The target was a BON domain-containing protein from Spirosoma, of which the sequence used here may represent a single domain.

Target sequence: MNSIPDEEQLKKNVEDRIREAILAIEPDAQVTVSVDMRTGKVVVEGADDDLVNRAIDSIPSSDSSDE

The binder was an antibody Fv, comprising a heavy-chain (HC) and a light-chain (LC) variable domain.

Starting design: VH: QVQLKQSGPGLVQPGGSLSITCTVSGFSLSDYFVHWVRQSPGKGLEWLGVIFASGGTTYNTPFTSRLSINKDNSKSQVFFKMNSLQSNDTAIYYCARGLDPKLLGMDYWGQGTLVTVSA VL: DIQMTQSPVILSVSPGERVSFSCRASQSVLDFLHWYQQRTNGSPRLLIKYVNELASGIPSRFSGSGSGTDFTLSINSVESEDIADYYCQQGVFIPSTFGAGTKLELK

Predicted complex (target, then binder):
Amino acid sequence: MNSIPDEEQLKKNVEDRIREAILAIEPDAQVTVSVDMRTGKVVVEGADDDLVNRAIDSIPSSDSSDE
Amino acid sequence: QVQLKQSGPGLVQPGGSLSITCTVSGFSLSDYFVHWVRQSPGKGLEWLGVIFASGGTTYNTPFTSRLSINKDNSKSQVFFKMNSLQSNDTAIYYCARGLDPKLLGMDYWGQGTLVTVSA
Amino acid sequence: DIQMTQSPVILSVSPGERVSFSCRASQSVLDFLHWYQQRTNGSPRLLIKYVNELASGIPSRFSGSGSGTDFTLSINSVESEDIADYYCQQGVFIPSTFGAGTKLELK
């Protein structure tokens, strides 16, 4: 039944969102994203700070080119 | 078609307890979160907690010792209980459906329950 | 807790004018930024979800934009039915938090 606490599922959703944003810029990136849901602190392994900042700044993209 | 209907307004004495029932229709409680938010002149809109589709709960830290949220999926009802109310707990209390079962946004809101804690 | 700061406190405009509401988060809330309308004696109503997606049944005169910590709600031609309070909410970090609101009134 509850194999993953519900708060942990929220954490995974946020981490996946950030990882997807990084992969949108660098499809071959090998990254591990960790988010503290109470403080909002984000730690990313496997990407330099510039890539991470560009990825986070792209969320949301004002360019919804997929229409 | 999605509706959240809340039990009526309450007058609570200081130190008393508050119980609100949120009856939902147009969706299943096994598929959606239900949040509780209150609105007061002093603090505006304040998130109190959520009951997840699974039945688990997370509460805003100041309320963890006195707030309990439960539900009965078969009755489409969510139950909000808060103890030890004081005058600054006077507010309109809302239940709201989670926008996405994975996230904390809210799309449909109940009509609100005015709760007055008289001195 | 993440603070959501809305400005201005009150917007006074004439019908047909364009208006913009500002919301700033004390740290990035990614794209988990939602906007709500609350008319007098009403419950909050979802207007915009995920920064720029119109909620069901919301007129196209409403739009949202922004990124990072700085977000904007816009009405491109204000109508009398738009008189209300407007709130932003971050829906990602615990506890979820709301701005203090901006009141829209017509001159």

The site combined a helical face of the target, running from D6 to I18, with the segment from V35 to G40 and a patch around I59 and P60. Binder residues are prefixed HC or LC throughout, and unprefixed residues belong to the target. Numbering is sequential along each chain and follows no antibody scheme. All structures and effects on binding were computed by a model, not measured. At each step, a script made one or more replacements in the working design, the best found up to then, and the two were compared.

## Step 1: LC L30K and LC D31A

The overall prediction for LC L30K with LC D31A was poorer binding. LC L30 had packed against I18 and I59, while LC D31 had formed a salt bridge with R17 and rested on I59 and P60. The variant could not be placed reliably and was discarded. A charge on the hydrophobic patch, the removal of the acid, or both may have been responsible.

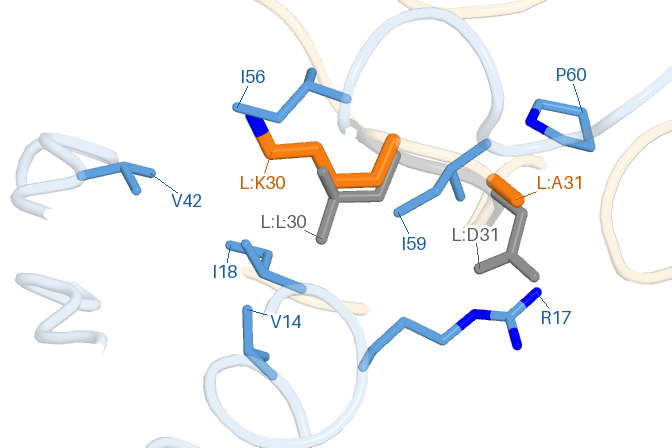
LC L30K and LC D31A laid onto the earlier pose near R17, I18, I59 and P60, with old side chains gray, new ones orange and target residues blue. The close-ups each come from a single predicted structure, whose polar contacts are dashed; the discussion ignores those that don't recur across predictions.

## Step 2: HC G56V and HC T58R

Under HC G56V and HC T58R, predicted affinity went down sharply. HC G56 had only grazed D6, and HC T58 had lain lightly against E7 and R38. No dependable complex emerged, and such slight contacts explained little. Valine may have strained a loop suited to glycine, or arginine may have been repelled by R38. Neither was kept.

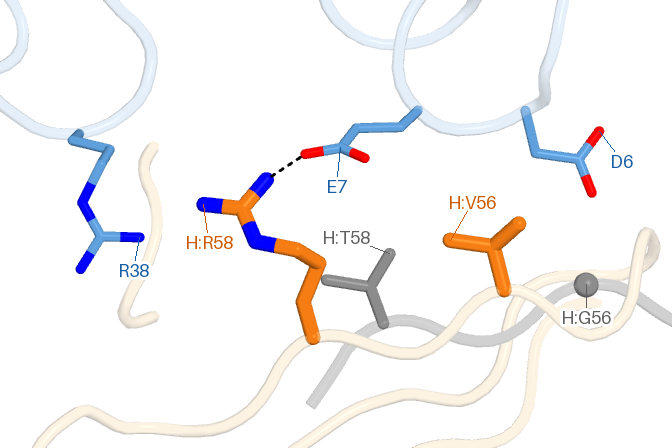
HC T58R and HC G56V with target D6, E7 and R38.

## Step 3: HC L104I and LC D31L

For HC L104I with LC D31L, the model expected binding to fall. The variant's position was uncertain, and the starting design stood. Leucine at LC 31 could not supply the salt bridge to R17, while isoleucine, which branches nearer the backbone, may have fitted L10 less well than HC L104 had.

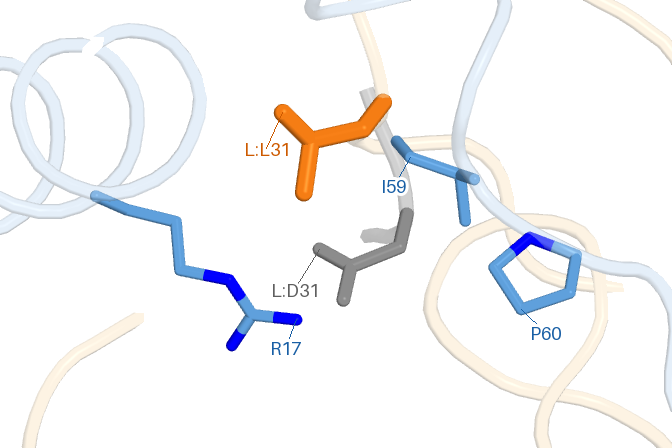
LC D31L with target R17, I59 and P60.

## Step 4: LC V92A

The computed reading of LC V92A was a probable gain in affinity, and the variant became the working design. Valine had packed against V14, whereas alanine only brushed V14 and M37. New packing appeared between LC F32 and V14, LC L30 and R17, and HC L103 and N13, although HC K102 eased away from N13. The smaller side chain plausibly let its neighbours settle closer to the helix.

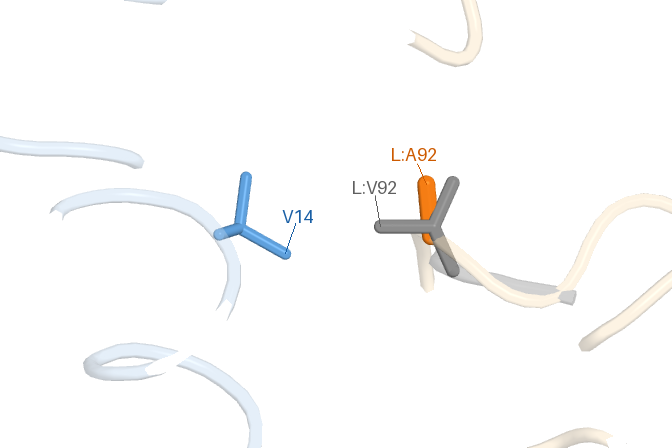
LC V92A with target V14.

## Step 5: HC L104I, LC F32E and LC A92Y

The net prediction for HC L104I, LC F32E and LC A92Y was much poorer binding, and the set was dropped. LC F32 had covered V14 and R17, and HC L104 had met L10. With no credible arrangement for the variant, the causes could only be inferred: glutamate removed an aromatic surface from V14, and tyrosine added bulk where a smaller residue had just been favored.

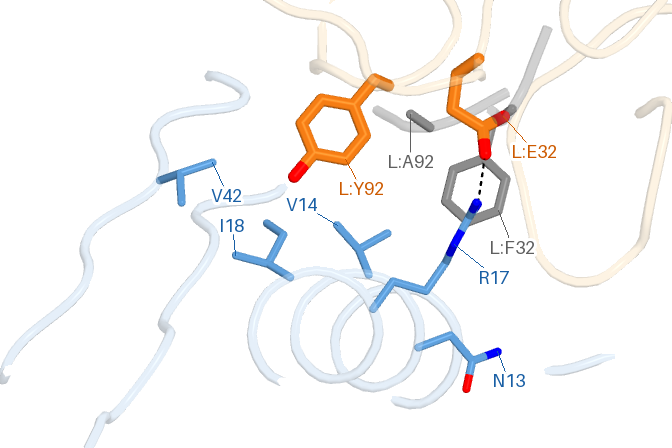
LC F32E and LC A92Y with target N13, V14, R17 and I18.

## Step 6: HC F52L and LC L30N

Under HC F52L and LC L30N, modelled affinity dropped steeply. HC F52 had lain against D6 and L10, and LC L30 against R17, I18 and I59. The model found no convincing placement, and the pair was set aside. Losing the ring at one patch and introducing a polar amide at the other may have weakened hydrophobic packing on both sides of the site.

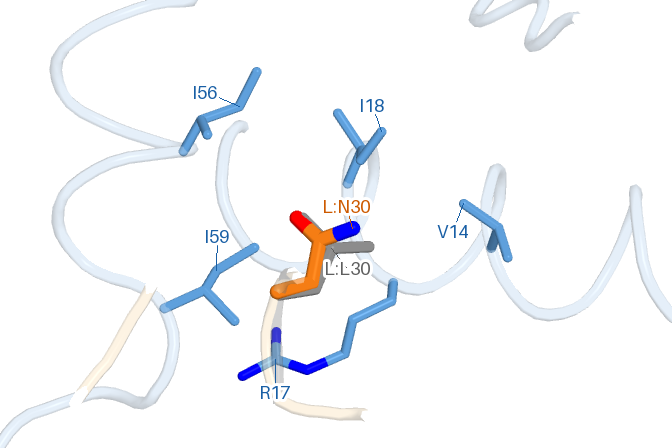
LC L30N laid onto the earlier pose, with target V14, R17, I18 and I59.

## Step 7: HC L99I, HC K102E and HC L103G

For HC L99I, HC K102E and HC L103G, binding was expected to rise, and all three were carried forward. HC K102 had only skimmed L10 and N13, but the glutamate packed against N13, made a backbone hydrogen bond to it and formed a salt bridge with R17. HC G103 gave up the leucine's packing on N13, HC P101 gained a backbone hydrogen bond to N13, and HC 99 had no stable contact in either form. Offering R17 an acid was the likeliest benefit, though no variant isolated it.

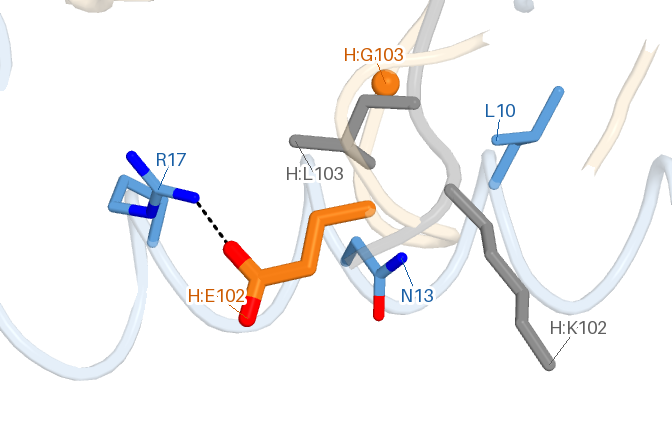
HC K102E and HC L103G with target L10, N13 and R17, the old binder laid onto the new pose.

## Step 8: HC F52N and HC P101R

HC F52N with HC P101R was read as a probable loss in computed affinity and was not retained. Asparagine kept only a faint contact with D6, where the ring had packed on D6 and L10. Arginine lost the backbone hydrogen bond to N13. The hydrogen bonds from HC S54 to D6 and HC T58 to E7 also disappeared, as did the HC E102 salt bridge, suggesting that both heavy-chain loops had loosened.

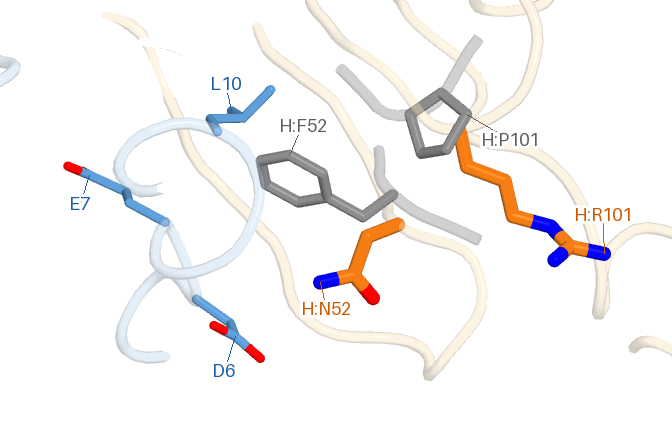
HC F52N and HC P101R with target D6, E7 and L10.

## Step 9: HC G56A and LC I94E

The model's verdict on HC G56A with LC I94E was far poorer binding, and both were rejected. LC I94 had packed against E7 and R38. Glutamate preserved the main-chain hydrogen bond with M37 but lost that packing and brought a negative charge close to E7. Repulsion was a reasonable explanation, although HC A56, which lost the glycine's light contact with S3 and D6, may have contributed.

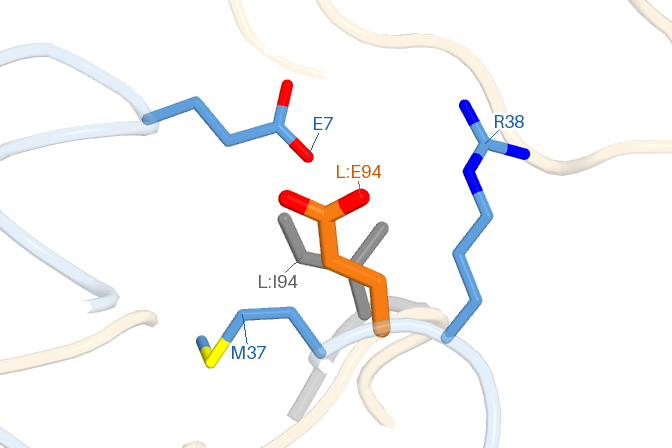
LC I94E with target E7, M37 and R38.

## Step 10: HC S54N, LC F93P and LC I94F

Under HC S54N, LC F93P and LC I94F, predicted affinity went down by a wide margin. HC S54 had hydrogen-bonded to D6, LC F93 had nestled among V14, V35, M37 and G40, and LC I94 had paired its backbone with M37. The variant had no well-defined pose and was abandoned. Proline removed the aromatic ring and may also have distorted the adjacent backbone, but the three effects were inseparable.

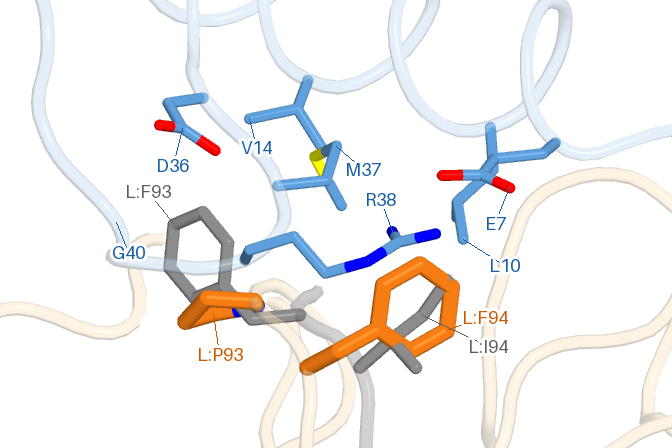
LC I94F and LC F93P with target E7, V14, M37, R38 and G40.

## Step 11: HC F33Q, HC S54G and HC T57R

For HC F33Q, HC S54G and HC T57R, the model anticipated a fall in binding, so the working design stood. Glycine lost the serine's hydrogen bond to D6, and arginine lost a marginal contact with S3, while glutamine grazed L10 much as phenylalanine had. The missing hydrogen bond was the most visible candidate for the cost.

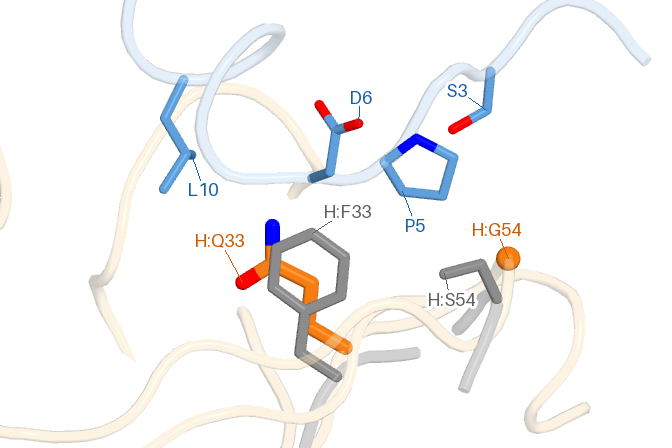
HC S54G and HC F33Q with target S3, D6 and L10.

## Step 12: LC F93K

The computed reading of LC F93K was a probable large loss in affinity. The model could no longer position the binder with confidence, and phenylalanine was retained. As a lone replacement, this singled out LC 93. The surface formed by V14, V35, M37 and G40 was largely nonpolar, and presumably suited a broad ring far better than a flexible, charged side chain.

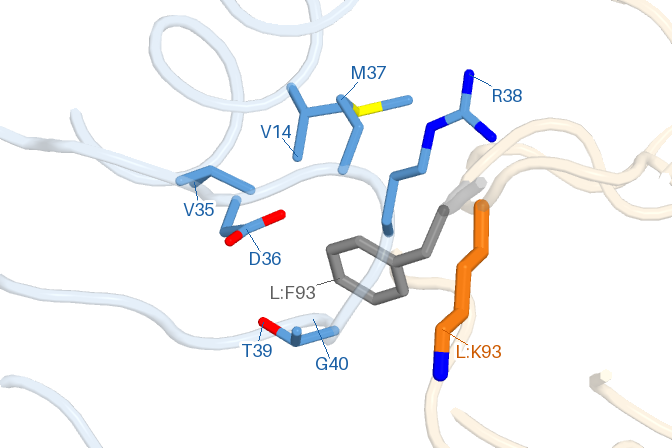
LC F93K with target V14, V35, M37 and G40.

## Step 13: HC F52Y, HC P101K and HC G103A

Overall, HC F52Y, HC P101K and HC G103A left predicted binding essentially unaffected, and they were not adopted. Tyrosine preserved the packing on D6 and L10, and alanine brushed L10 as glycine had. Lysine lost the backbone hydrogen bond to N13. The HC E102 salt bridge and the backbone hydrogen bond from HC Y59 to R38 also went, while LC I94 gained packing on M37. The contacts did not clearly explain why these losses were tolerated.

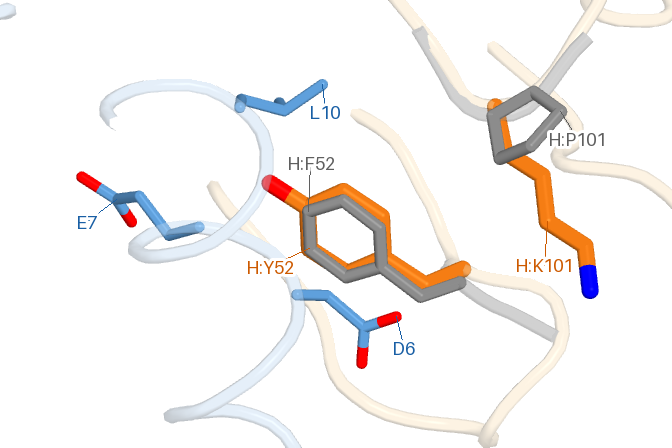
HC F52Y and HC P101K with target D6, E7 and L10.

## Step 14: HC L104F

Under HC L104F, modelled affinity fell greatly, and leucine stayed. Phenylalanine still packed against L10, but the backbone hydrogen bonds from HC Y59 to R38 and HC P101 to N13 were lost, along with the salt bridge from HC E102 to R17. The rigid, larger ring may have wedged the heavy chain away from those partners.

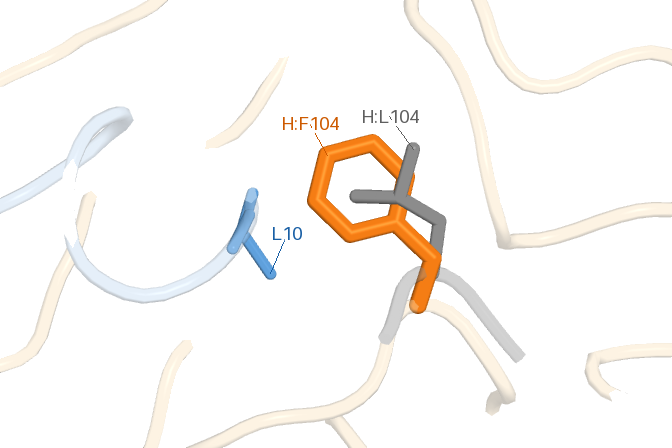
HC L104F with target L10.

## Step 15: HC P101Q and HC M106I

For HC P101Q with HC M106I, the model expected binding to rise, and both entered the working design. Glutamine made a backbone hydrogen bond to N13 just as proline had, and HC 106 had no lasting target contact before or after. The contacts therefore left the gain unexplained, although a change in the flexibility or internal packing of the loop was possible.

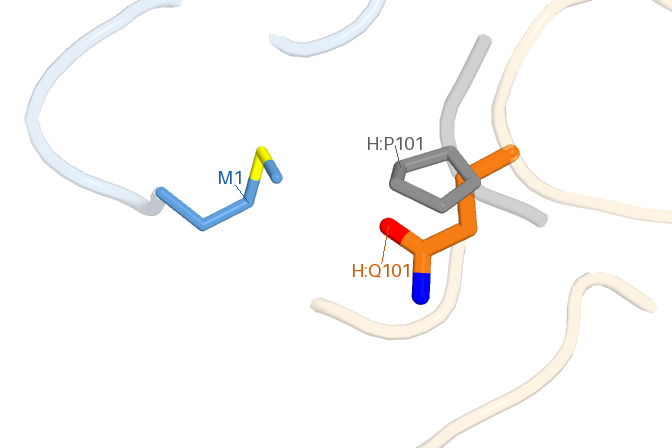
HC P101Q with target M1.

## Step 16: LC I94D

LC I94D was read as a likely loss in predicted affinity and was discarded. Like glutamate earlier, aspartate kept the main-chain bond with M37, surrendered the packing on E7 and R38, and placed an acid beside E7. Packing on R17 also shifted from LC D31 to LC L30. This isolated replacement supported the inference that lost packing and like charges made acids unsuitable here.

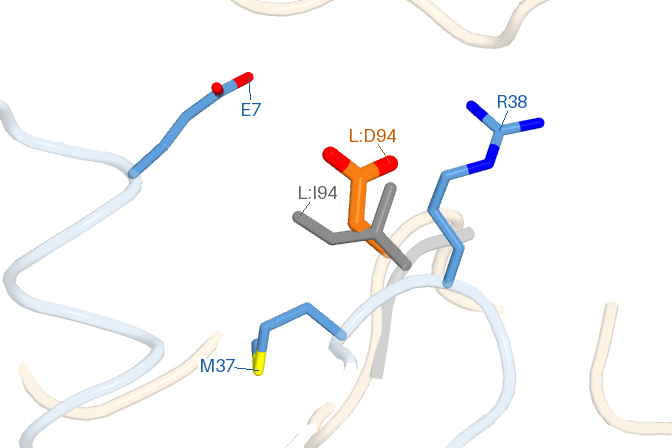
LC I94D with target E7, M37 and R38.

## Step 17: HC F33N and HC L104M

The net prediction for HC F33N with HC L104M was little change in binding, and the working design was kept. Asparagine lost only a glancing contact with L10, while methionine maintained the leucine's packing on that residue. Its flexible chain could probably adapt to a space in which phenylalanine had fitted poorly.

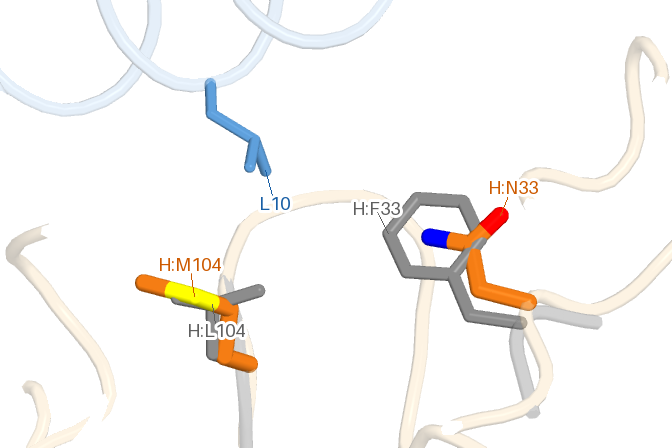
HC L104M and HC F33N with target L10.

## The resulting design and the target's preferences

The best design was that of step 15, which carried LC V92A, HC L99I, HC P101Q, HC K102E, HC L103G and HC M106I. It was predicted to bind far better than the starting design, and its interface was modelled with confidence.

Final design: VH: QVQLKQSGPGLVQPGGSLSITCTVSGFSLSDYFVHWVRQSPGKGLEWLGVIFASGGTTYNTPFTSRLSINKDNSKSQVFFKMNSLQSNDTAIYYCARGIDQEGLGIDYWGQGTLVTVSA VL: DIQMTQSPVILSVSPGERVSFSCRASQSVLDFLHWYQQRTNGSPRLLIKYVNELASGIPSRFSGSGSGTDFTLSINSVESEDIADYYCQQGAFIPSTFGAGTKLELK

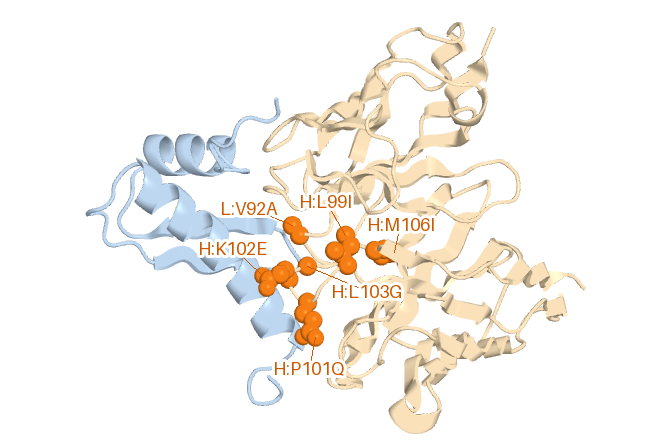
The final complex, with the target pale blue, the binder pale orange and the side chains that differ from the start as orange spheres.

On the light chain, the predictions favored an aromatic ring at LC 93 against V14, V35, M37 and G40, flanked by a small residue at LC 92 and by isoleucine at LC 94, whose backbone paired with M37. They were also consistent with keeping hydrophobic side chains at LC 30 and LC 32 and an acid at LC 31 facing R17, although these positions were only changed in combination.

On the heavy chain, they favored leucine or methionine at HC 104 against L10 and phenylalanine or tyrosine at HC 52 over D6 and L10. Serine at HC 54 supplied a hydrogen bond to D6, HC 101 and HC 102 made backbone hydrogen bonds to N13, and glutamate at HC 102 gave R17 a second acidic partner. Most of these preferences likewise rested on combined replacements. The changes that the predictions most clearly disfavored were lysine at LC 93, an acid at LC 94 beside E7, and a bulky ring at HC 104.